# Side-chain replacements in a minibinder against endonuclease VII

The target is an endonuclease VII from the Caudoviricetes, the tailed bacteriophages, and the sequence used here may be a single domain of the protein. The binder is a miniprotein of 63 residues.

Target sequence: MTKLYSDLYRTCMTCGEEKLSTEFYVRNKKTGVRHSSCKECDKVRVKSRHKENPERTKNNDLKRLYGITLDEHTQMYEEQNGVCAICKGEGDGKWKKLCVDHDHETGKVRQLLCRNCNMMLGQVNDNVNLLSEMIKYLKRYQ

Starting binder sequence: QRFLKYSKKQRRYLREFEAFLRRRGGKLTDEDARDFVDFMESLGDNDSYLYSNMEDFYELTFA

A model of the two together, with the target as the first chain:
């Protein structure tokens, strides 16, 4: 027999529901052995772990991405009065909603920007001459 | 490209995870790509946790 009911279905150890085997992450890539808890239960567990230590998780990600600590990020946020360094608007979201801006060539962190200002600056690749030409263009039609 | 059916944001996350796996000797299968995108979406759309989420997913299915 090439397929059995037990090969297609598993019972989740955590929620007790019978589910298709594809609803369980593969635990061992070499053997194809799957986890005993379903994907939904594993996702809930991971989400709960993040809620228990959100500052540690954010601190680690900031250090890996930008080389700054959460304390340094908070200090920048406070120094900017919680607003974008360019447009002075507040960012969106609940998790220190301003983006960390950095010089694309040196990698040096500059200031915190709202998502829109960060994206616009990235699109022009920090090209000041291009920005000046854009200003001239817009003034011609105002 | 391999990830054309994914959104621009999803493709960015997949490229980062593929690089993450390559440094650890792993390869990103199509099943893992779908699972990773679903995993990321279930945890919320928060760029601040990208690398922590990659580590968590890696521990679930690659470690």
């Amino acid at each position: 027999m090439t397929k059995l009911y037990s090969d297609l279905y598993r019972t989740c150890m955590t929620c007790g529901e019978e589910k298709l085997s594809t609803e369980f992450y593969v635990r061992n890539k070499k053997t194809g052995v799957r986890h005993s808890s379903c994907k939904e239960c594993d996702k809930v567990r991971v989400k709960s772990r993040h809620k228990e230590n959100p500052e540690r998780t954010k601190n680690n990600d900031l250090k890996r991405l930008y080389g700054i600590t959460l304390d340094e990020h908070t200090q920048m946020y406070e120094e900017q009065n919680g607003v974008c360094a360019i447009c002075k608007g507040e960012g969106d979201g609940k998790w220190k909603k301003l983006c960390v801006d950095h010089d694309h060539e040196t990698g040096k962190v500059r200031q915190l920007l709202c998502r829109n200002c960060n994206m616009m600056l990235g699109q022009v690749n920090d090209n000041v001459n291009l920005l000046s030409e854009m200003i001239k263009y817009l003034k011609r039609y105002q | 490209q391999r990830f054309l059916k994914y959104s621009k944001k999803q493709r960015r996350y997949l490229r980062e995870f593929e690089a993450f796996l390559r440094r650890r000797g792993g390869k990103l299968t199509d099943e893992d790509a779908r699972d990773f995108v679903d995993f990321m979406e279930s945890l919320g759309d928060n760029d601040s946790y990208l690398y922590s989420n990659m580590e968590d997913f890696y521990e679930l299915t690659f470690a």

The site on the target comprises loop residues between Y25 and H35, a helical stretch from K39 to H50, another from T57 to L65, and K97 in a more distant loop. Lysine and arginine are plentiful, interspersed with acidic, polar and hydrophobic side chains.

All structures and effects on binding described here come from computation, not experiment. Each step makes one or more replacements in the working design, the best binder so far, and is compared with it. The starting design has no reliably predicted position on the target.

## Step 1: Y51I

Replacing Y51, in the binder's third helix, with isoleucine is expected to enhance affinity. The model now settles on a binding arrangement, in which I51 rests against the target's R64 and L65. A branched hydrocarbon is a reasonable partner for leucine and for the aliphatic stem of arginine. With no dependable starting structure for comparison, however, it is unclear what held the tyrosine version back. Y51I enters the working design.

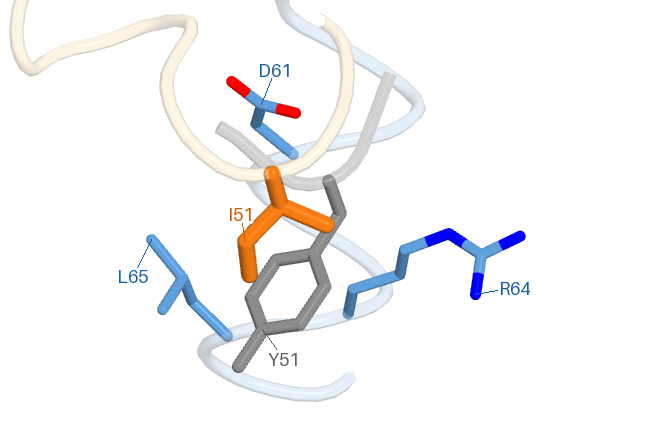
Y51I beside the target's D61, R64 and L65, with the old side chain in gray, the new one in orange and target residues in blue. These views use one predicted model apiece and draw its polar contacts as dashes; a bond that most other predictions lack is treated as absent in the text.

## Step 2: L60S

With L60S, predicted binding is greatly reduced. L60, in the third helix, lies against the target's Y25, and its backbone forms a hydrogen bond with the target's H35. The serine variant has no well-defined place on the target. Serine retains the backbone groups but offers little nonpolar surface to an aromatic ring, so lost packing is the likely cause. Leucine stays.

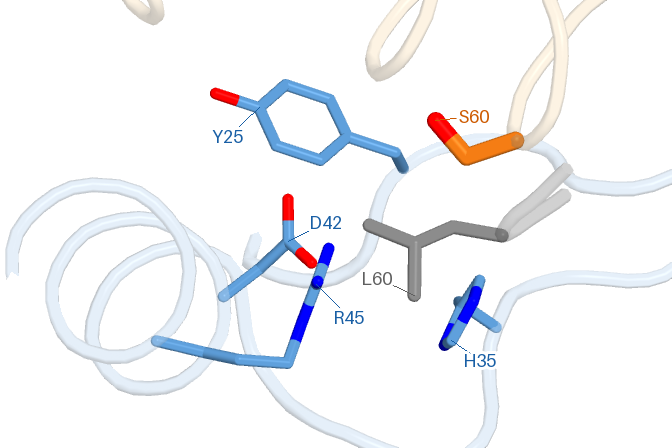
L60S with the target's Y25, H35, D42 and R45.

## Step 3: N53R + F62W

The N53R + F62W variant is expected to be a weaker binder. N53, in the third helix, only grazes the target's H50, while F62, in the binder's terminal loop, leans on the target's K29. Once both are replaced, the arrangement of the complex becomes uncertain. Arginine brings positive charge toward an already basic surface, and tryptophan may fit the lysine stem less well than phenylalanine, but their effects cannot be separated. Neither is kept.

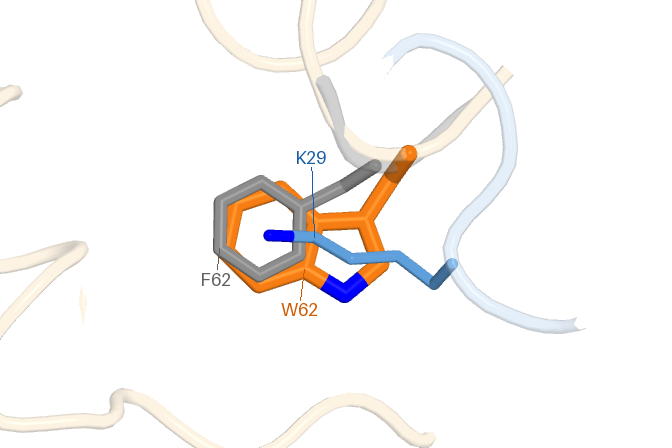
F62W next to the target's K29.

## Step 4: D56V

D56V is expected to reduce affinity. From the third helix, D56 packs against the target's V46, forms a salt bridge with its R49 and hydrogen-bonds to its H50. Valine could supply nonpolar contact but neither polar interaction, and its branching close to the backbone is less favorable in a helix. These losses plausibly explain why the variant cannot be placed with confidence. Aspartate is retained.

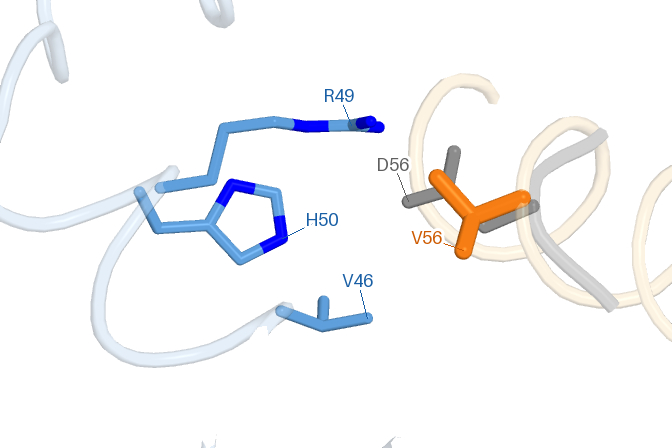
D56V among the target's V46, R49 and H50.

## Step 5: E31Q + D38E + F39Y + D56E

Predicted binding falls sharply with E31Q + D38E + F39Y + D56E. In the binder's second helix, E31 is at the edge of contact with the target's R34, D38 pairs with the target's K43 despite the like charge of its E40 nearby, and F39 touches the target's V46. D56 makes the contacts just described.

Each replacement looks conservative, yet no reliable complex remains. Lengthening an aspartate moves its charge, and a tyrosine hydroxyl may be awkward beside valine, although no single replacement can be blamed. All four are discarded.

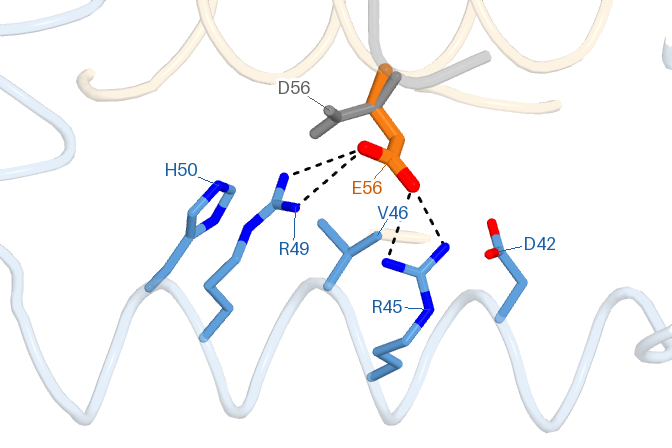
D56E with the target's D42, R45, V46, R49 and H50.

## Step 6: L43V + S48D

Together, L43V + S48D are expected to give a stronger binder. L43, in the second helix, contacts the target's V46 and K47, whereas the shorter valine keeps only V46. Position 48, in the following loop, has just a glancing approach to the target's D61 and K97, whether it is serine or aspartate.

The gains appear elsewhere: the backbone of the binder's I51 now hydrogen-bonds to the target's D61, and the binder's N53 to the target's H50. A smaller side chain may let the helices seat differently, and an added negative charge may suit the basic site, but neither is tested alone. Both are carried forward.

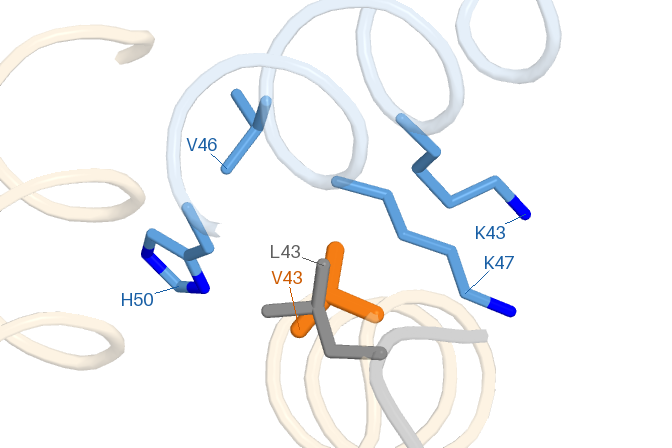
L43V facing the target's K43, V46, K47 and H50.

## Step 7: N53Y

N53Y is expected to reduce affinity substantially. It removes the asparagine that has just gained a hydrogen bond to the target's H50, and the model no longer finds a dependable binding arrangement. In this working design, the larger ring apparently does not make up for the lost bond. The replacement is set aside.

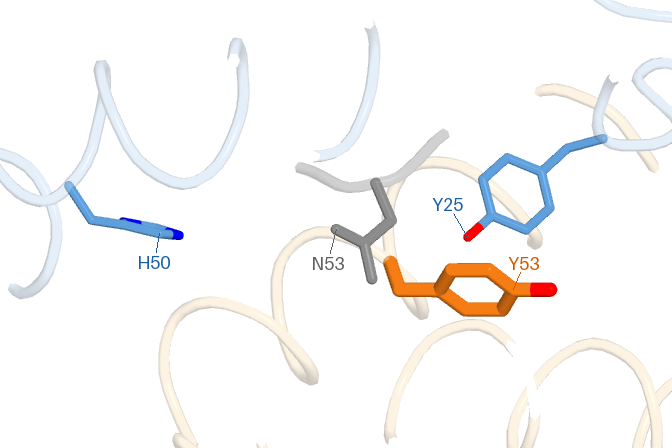
N53Y near the target's Y25 and H50.

## Step 8: E31Q + D35N + F57Y + A63L

A much weaker binder is expected from E31Q + D35N + F57Y + A63L. The binder's E31 now forms a salt bridge with the target's R34, and D35, also in the second helix, forms one with the target's K39 while touching its Y25. F57, in the third helix, meets the same tyrosine, and the terminal A63 only brushes the target's R27.

The variant has no settled position. Converting the acids to amides removes their attraction to the basic residues, a credible explanation, though the other replacements may contribute. The working design is unchanged.

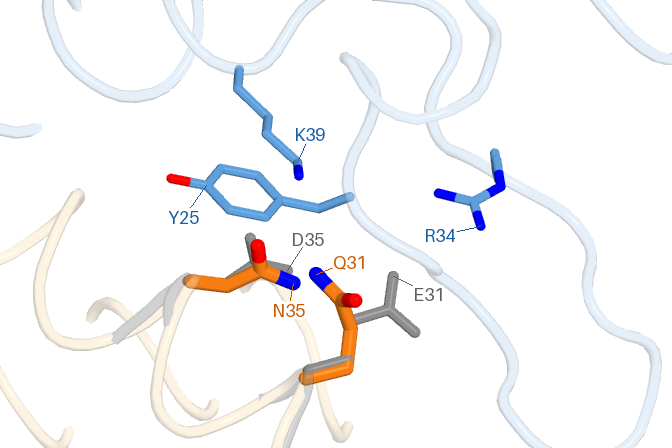
D35N and E31Q, superimposed on the earlier design's pose, with the target's Y25, R34 and K39.

## Step 9: N53Y + A63Q

For N53Y + A63Q, predicted binding is again greatly reduced. The binder gives up the hydrogen bond from N53 to the target's H50, and the complex becomes poorly defined. A63 has little contact with the target's R27 to lose. Since N53Y alone has a similar effect, the result shows mainly that glutamine at the terminus does not rescue it. The pair is not adopted.

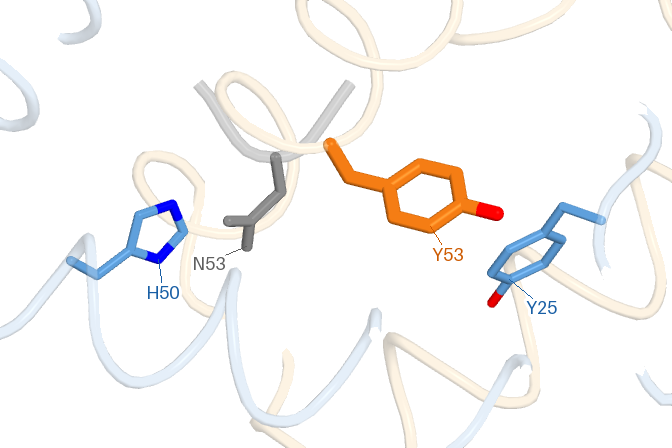
N53Y, overlaid on the earlier design's pose, beside the target's Y25 and H50.

## Step 10: Y49G + I51Y + N53Y + A63Q

Y49G + I51Y + N53Y + A63Q is expected to enhance affinity greatly. The binder's Y49, in the loop before the third helix, had rested on the target's T57; glycine makes only slight contact with T57 and D61. The restored Y51 keeps the backbone hydrogen bond to the target's D61 and covers both its R64 and L65, where isoleucine had come to reach only R64. Y53 packs against the target's H50 in place of the hydrogen bond, and Q63 skims the target's R27, N28 and K29.

Unreplaced binder residues gain as well. The S42 backbone hydrogen-bonds to the target's K47, V43 packs against that lysine, and S52 hydrogen-bonds to the target's N60.

This variant differs from that of step 9 only by Y49G + I51Y, so one or both of these account for the reversal. Perhaps removing a bulky ring and freeing the loop lets the third helix settle where both new tyrosines fit. The value of a side chain evidently depends on its neighbors. All four replacements join the working design.

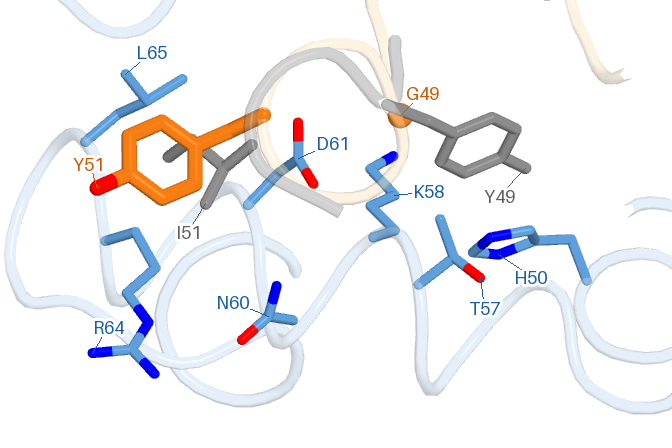
I51Y and Y49G with the target's H50, T57, K58, N60, D61, R64 and L65.

## Step 11: L50R + Y51H

Predicted binding is reduced by L50R + Y51H. At the start of the third helix, both positions keep their backbone hydrogen bonds to the target's D61, and histidine still lies against its R64 and L65. The binder's F39 gains contact with the target's K43 and the binder's D48 a salt bridge to the target's K58, while the binder's T61 loses a backbone hydrogen bond to the target's K29.

These contacts do not clearly explain the decline. The smaller, more polar ring or the added positive charge could be responsible. L50 and Y51 remain.

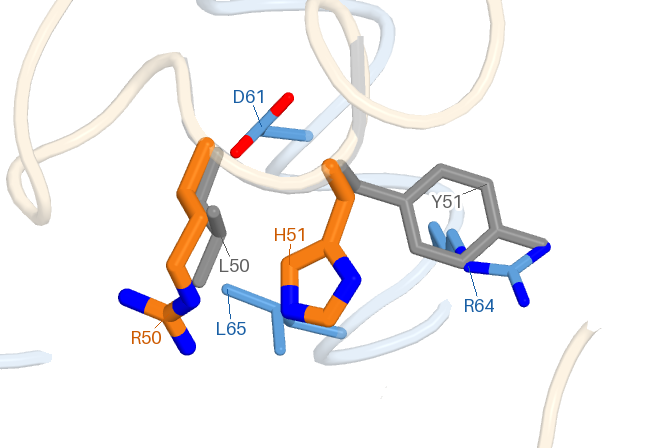
Y51H and L50R alongside the target's D61, R64 and L65.

## Step 12: E55K + L60R

The E55K + L60R variant is expected to be a far weaker binder. E55, in the third helix, hydrogen-bonds to the target's N60 and forms a salt bridge with its R64. L60 now packs against the target's Y25 and D42, still with its backbone bond to the target's H35.

No trustworthy arrangement survives. Lysine would turn attraction to R64 into repulsion, and arginine puts a charge where leucine supplied nonpolar packing. Either could be enough, and both are dropped.

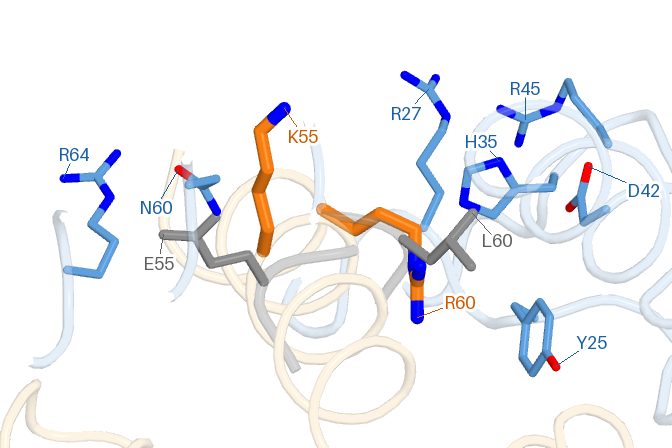
L60R and E55K, laid onto the earlier design's pose, with the target's Y25, R27, H35, D42, R45, N60 and R64.

## Step 13: S42T

With S42T, predicted binding drops steeply. S42, in the second helix, sits against the target's K43, with its backbone hydrogen-bonded to the target's K47. Threonine preserves the hydroxyl and adds just a methyl group, yet the binder loses its defined position. The extra branch may crowd a close approach or strain the helix. Serine stays.

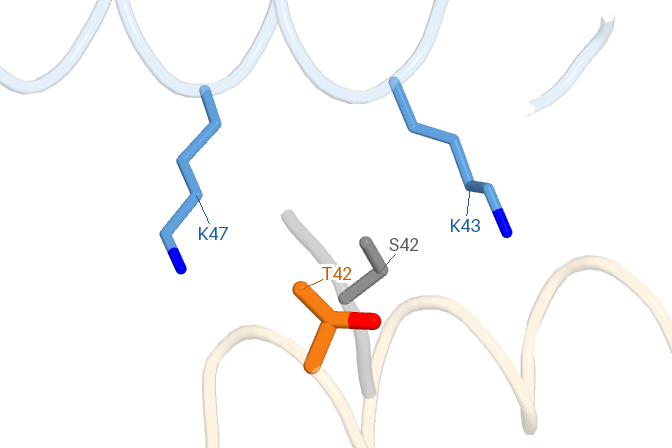
S42T, superimposed on the earlier design's pose, next to the target's K43 and K47.

## Step 14: L50M

L50M leaves predicted binding essentially unchanged. The binder's position 50 engages the target's D61 through its backbone, which methionine does as readily as leucine; this probably explains the tolerance. Elsewhere, the binder's F39 gains contact with the target's K43, while the binder's R24 comes near the like-charged R64 of the target. With no net advantage, the working design keeps leucine.

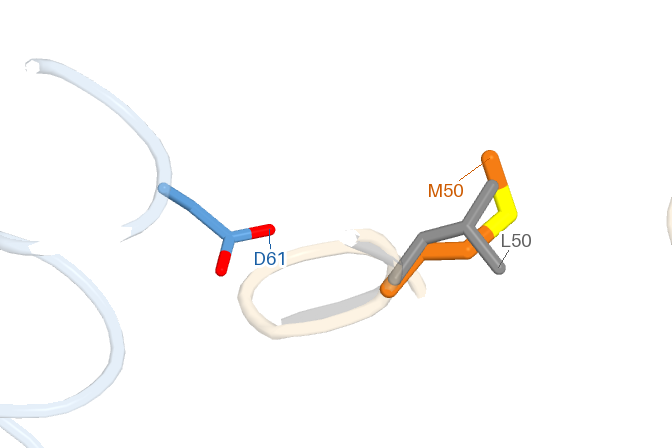
L50M beside the target's D61.

## Step 15: F57W

F57W is expected to reduce affinity. Tryptophan contacts the target's Y25 just as phenylalanine does, but the backbone hydrogen bond from the binder's S42 to the target's K47 disappears. The binder's D38 also moves away from the target's E40, which should ease repulsion but evidently does not compensate. The larger ring may be shifting the second helix. F57 is retained.

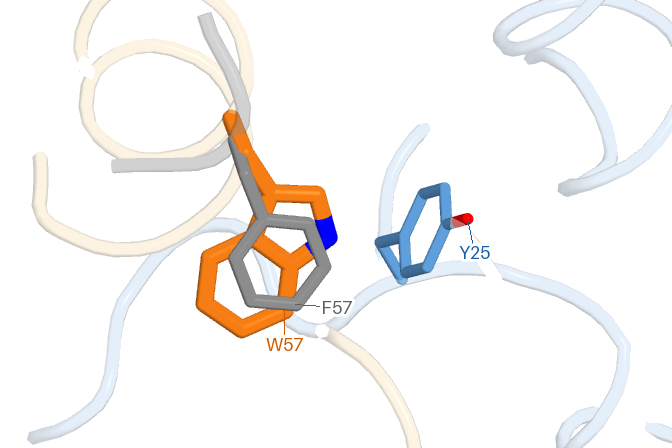
F57W against the target's Y25.

## Step 16: Y51R

A much weaker binder is expected with Y51R. The tyrosine ring covers the target's R64 and L65, and its backbone bonds to the target's D61. With arginine, the complex can no longer be modelled reliably. Isoleucine, tyrosine and histidine have each packed here, so the likely problem is a positive charge next to R64, along with poorer cover for L65. Tyrosine stays.

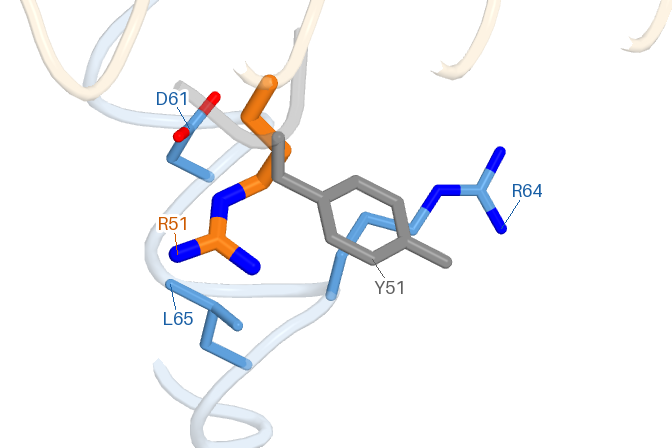
Y51R, overlaid on the earlier design's pose, with the target's D61, R64 and L65.

## Step 17: D47E

Predicted binding is greatly reduced by D47E. D47, in the loop between the second and third helices, makes only marginal contact with the target's D61 and K97, yet glutamate leaves the binder's position unresolved. Direct contacts do not account for this; the shorter side chain may help to shape the loop. Aspartate is kept.

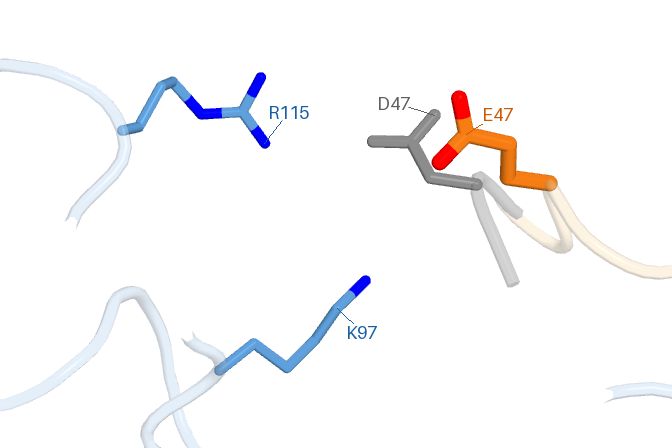
D47E, laid onto the earlier design's pose, near the target's K97 and R115.

## The final design

The best design overall is that of step 10, which is expected to bind far more strongly than the start and has a confidently predicted interface. It carries L43V + S48D + Y49G + N53Y + A63Q, with position 51 back at its original tyrosine.

Final binder sequence: QRFLKYSKKQRRYLREFEAFLRRRGGKLTDEDARDFVDFMESVGDNDDGLYSYMEDFYELTFQ

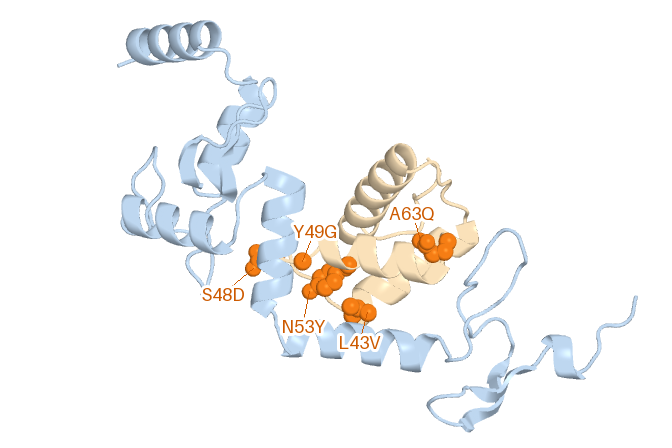
The whole final complex, with the target in pale blue, the binder in pale orange and side chains that differ from the start as orange spheres.

## What this target wants from a binder

The predictions favor acidic side chains facing the target's basic ones. The binder's D32, D35, D38, D48, E55 and D56 pair with the target's K29, K39, K43, K97, R64 and R49, respectively. Only D56 is tested alone, and there aspartate is preferred to valine.

Between these charges, the models favor nonpolar and aromatic packing: the binder's F57 and L60 on the target's Y25, its F39 and V43 on the target's V46, and its F62 on the target's K29. The binder's Y51 covers the target's R64 and L65, and its Y53 meets the target's H50, but these tyrosines are favored only as part of a combination that includes G49. Backbone groups at binder positions 50 to 52 hydrogen-bond to the target's D61, and position 50 accepts either leucine or methionine.

The predictions disfavor added positive charge, especially near the target's R64, a small polar residue at binder position 60, and extra bulk at 42, 47 or 57. Even a single added carbon, as in S42T or D47E, is expected to cost much of the affinity.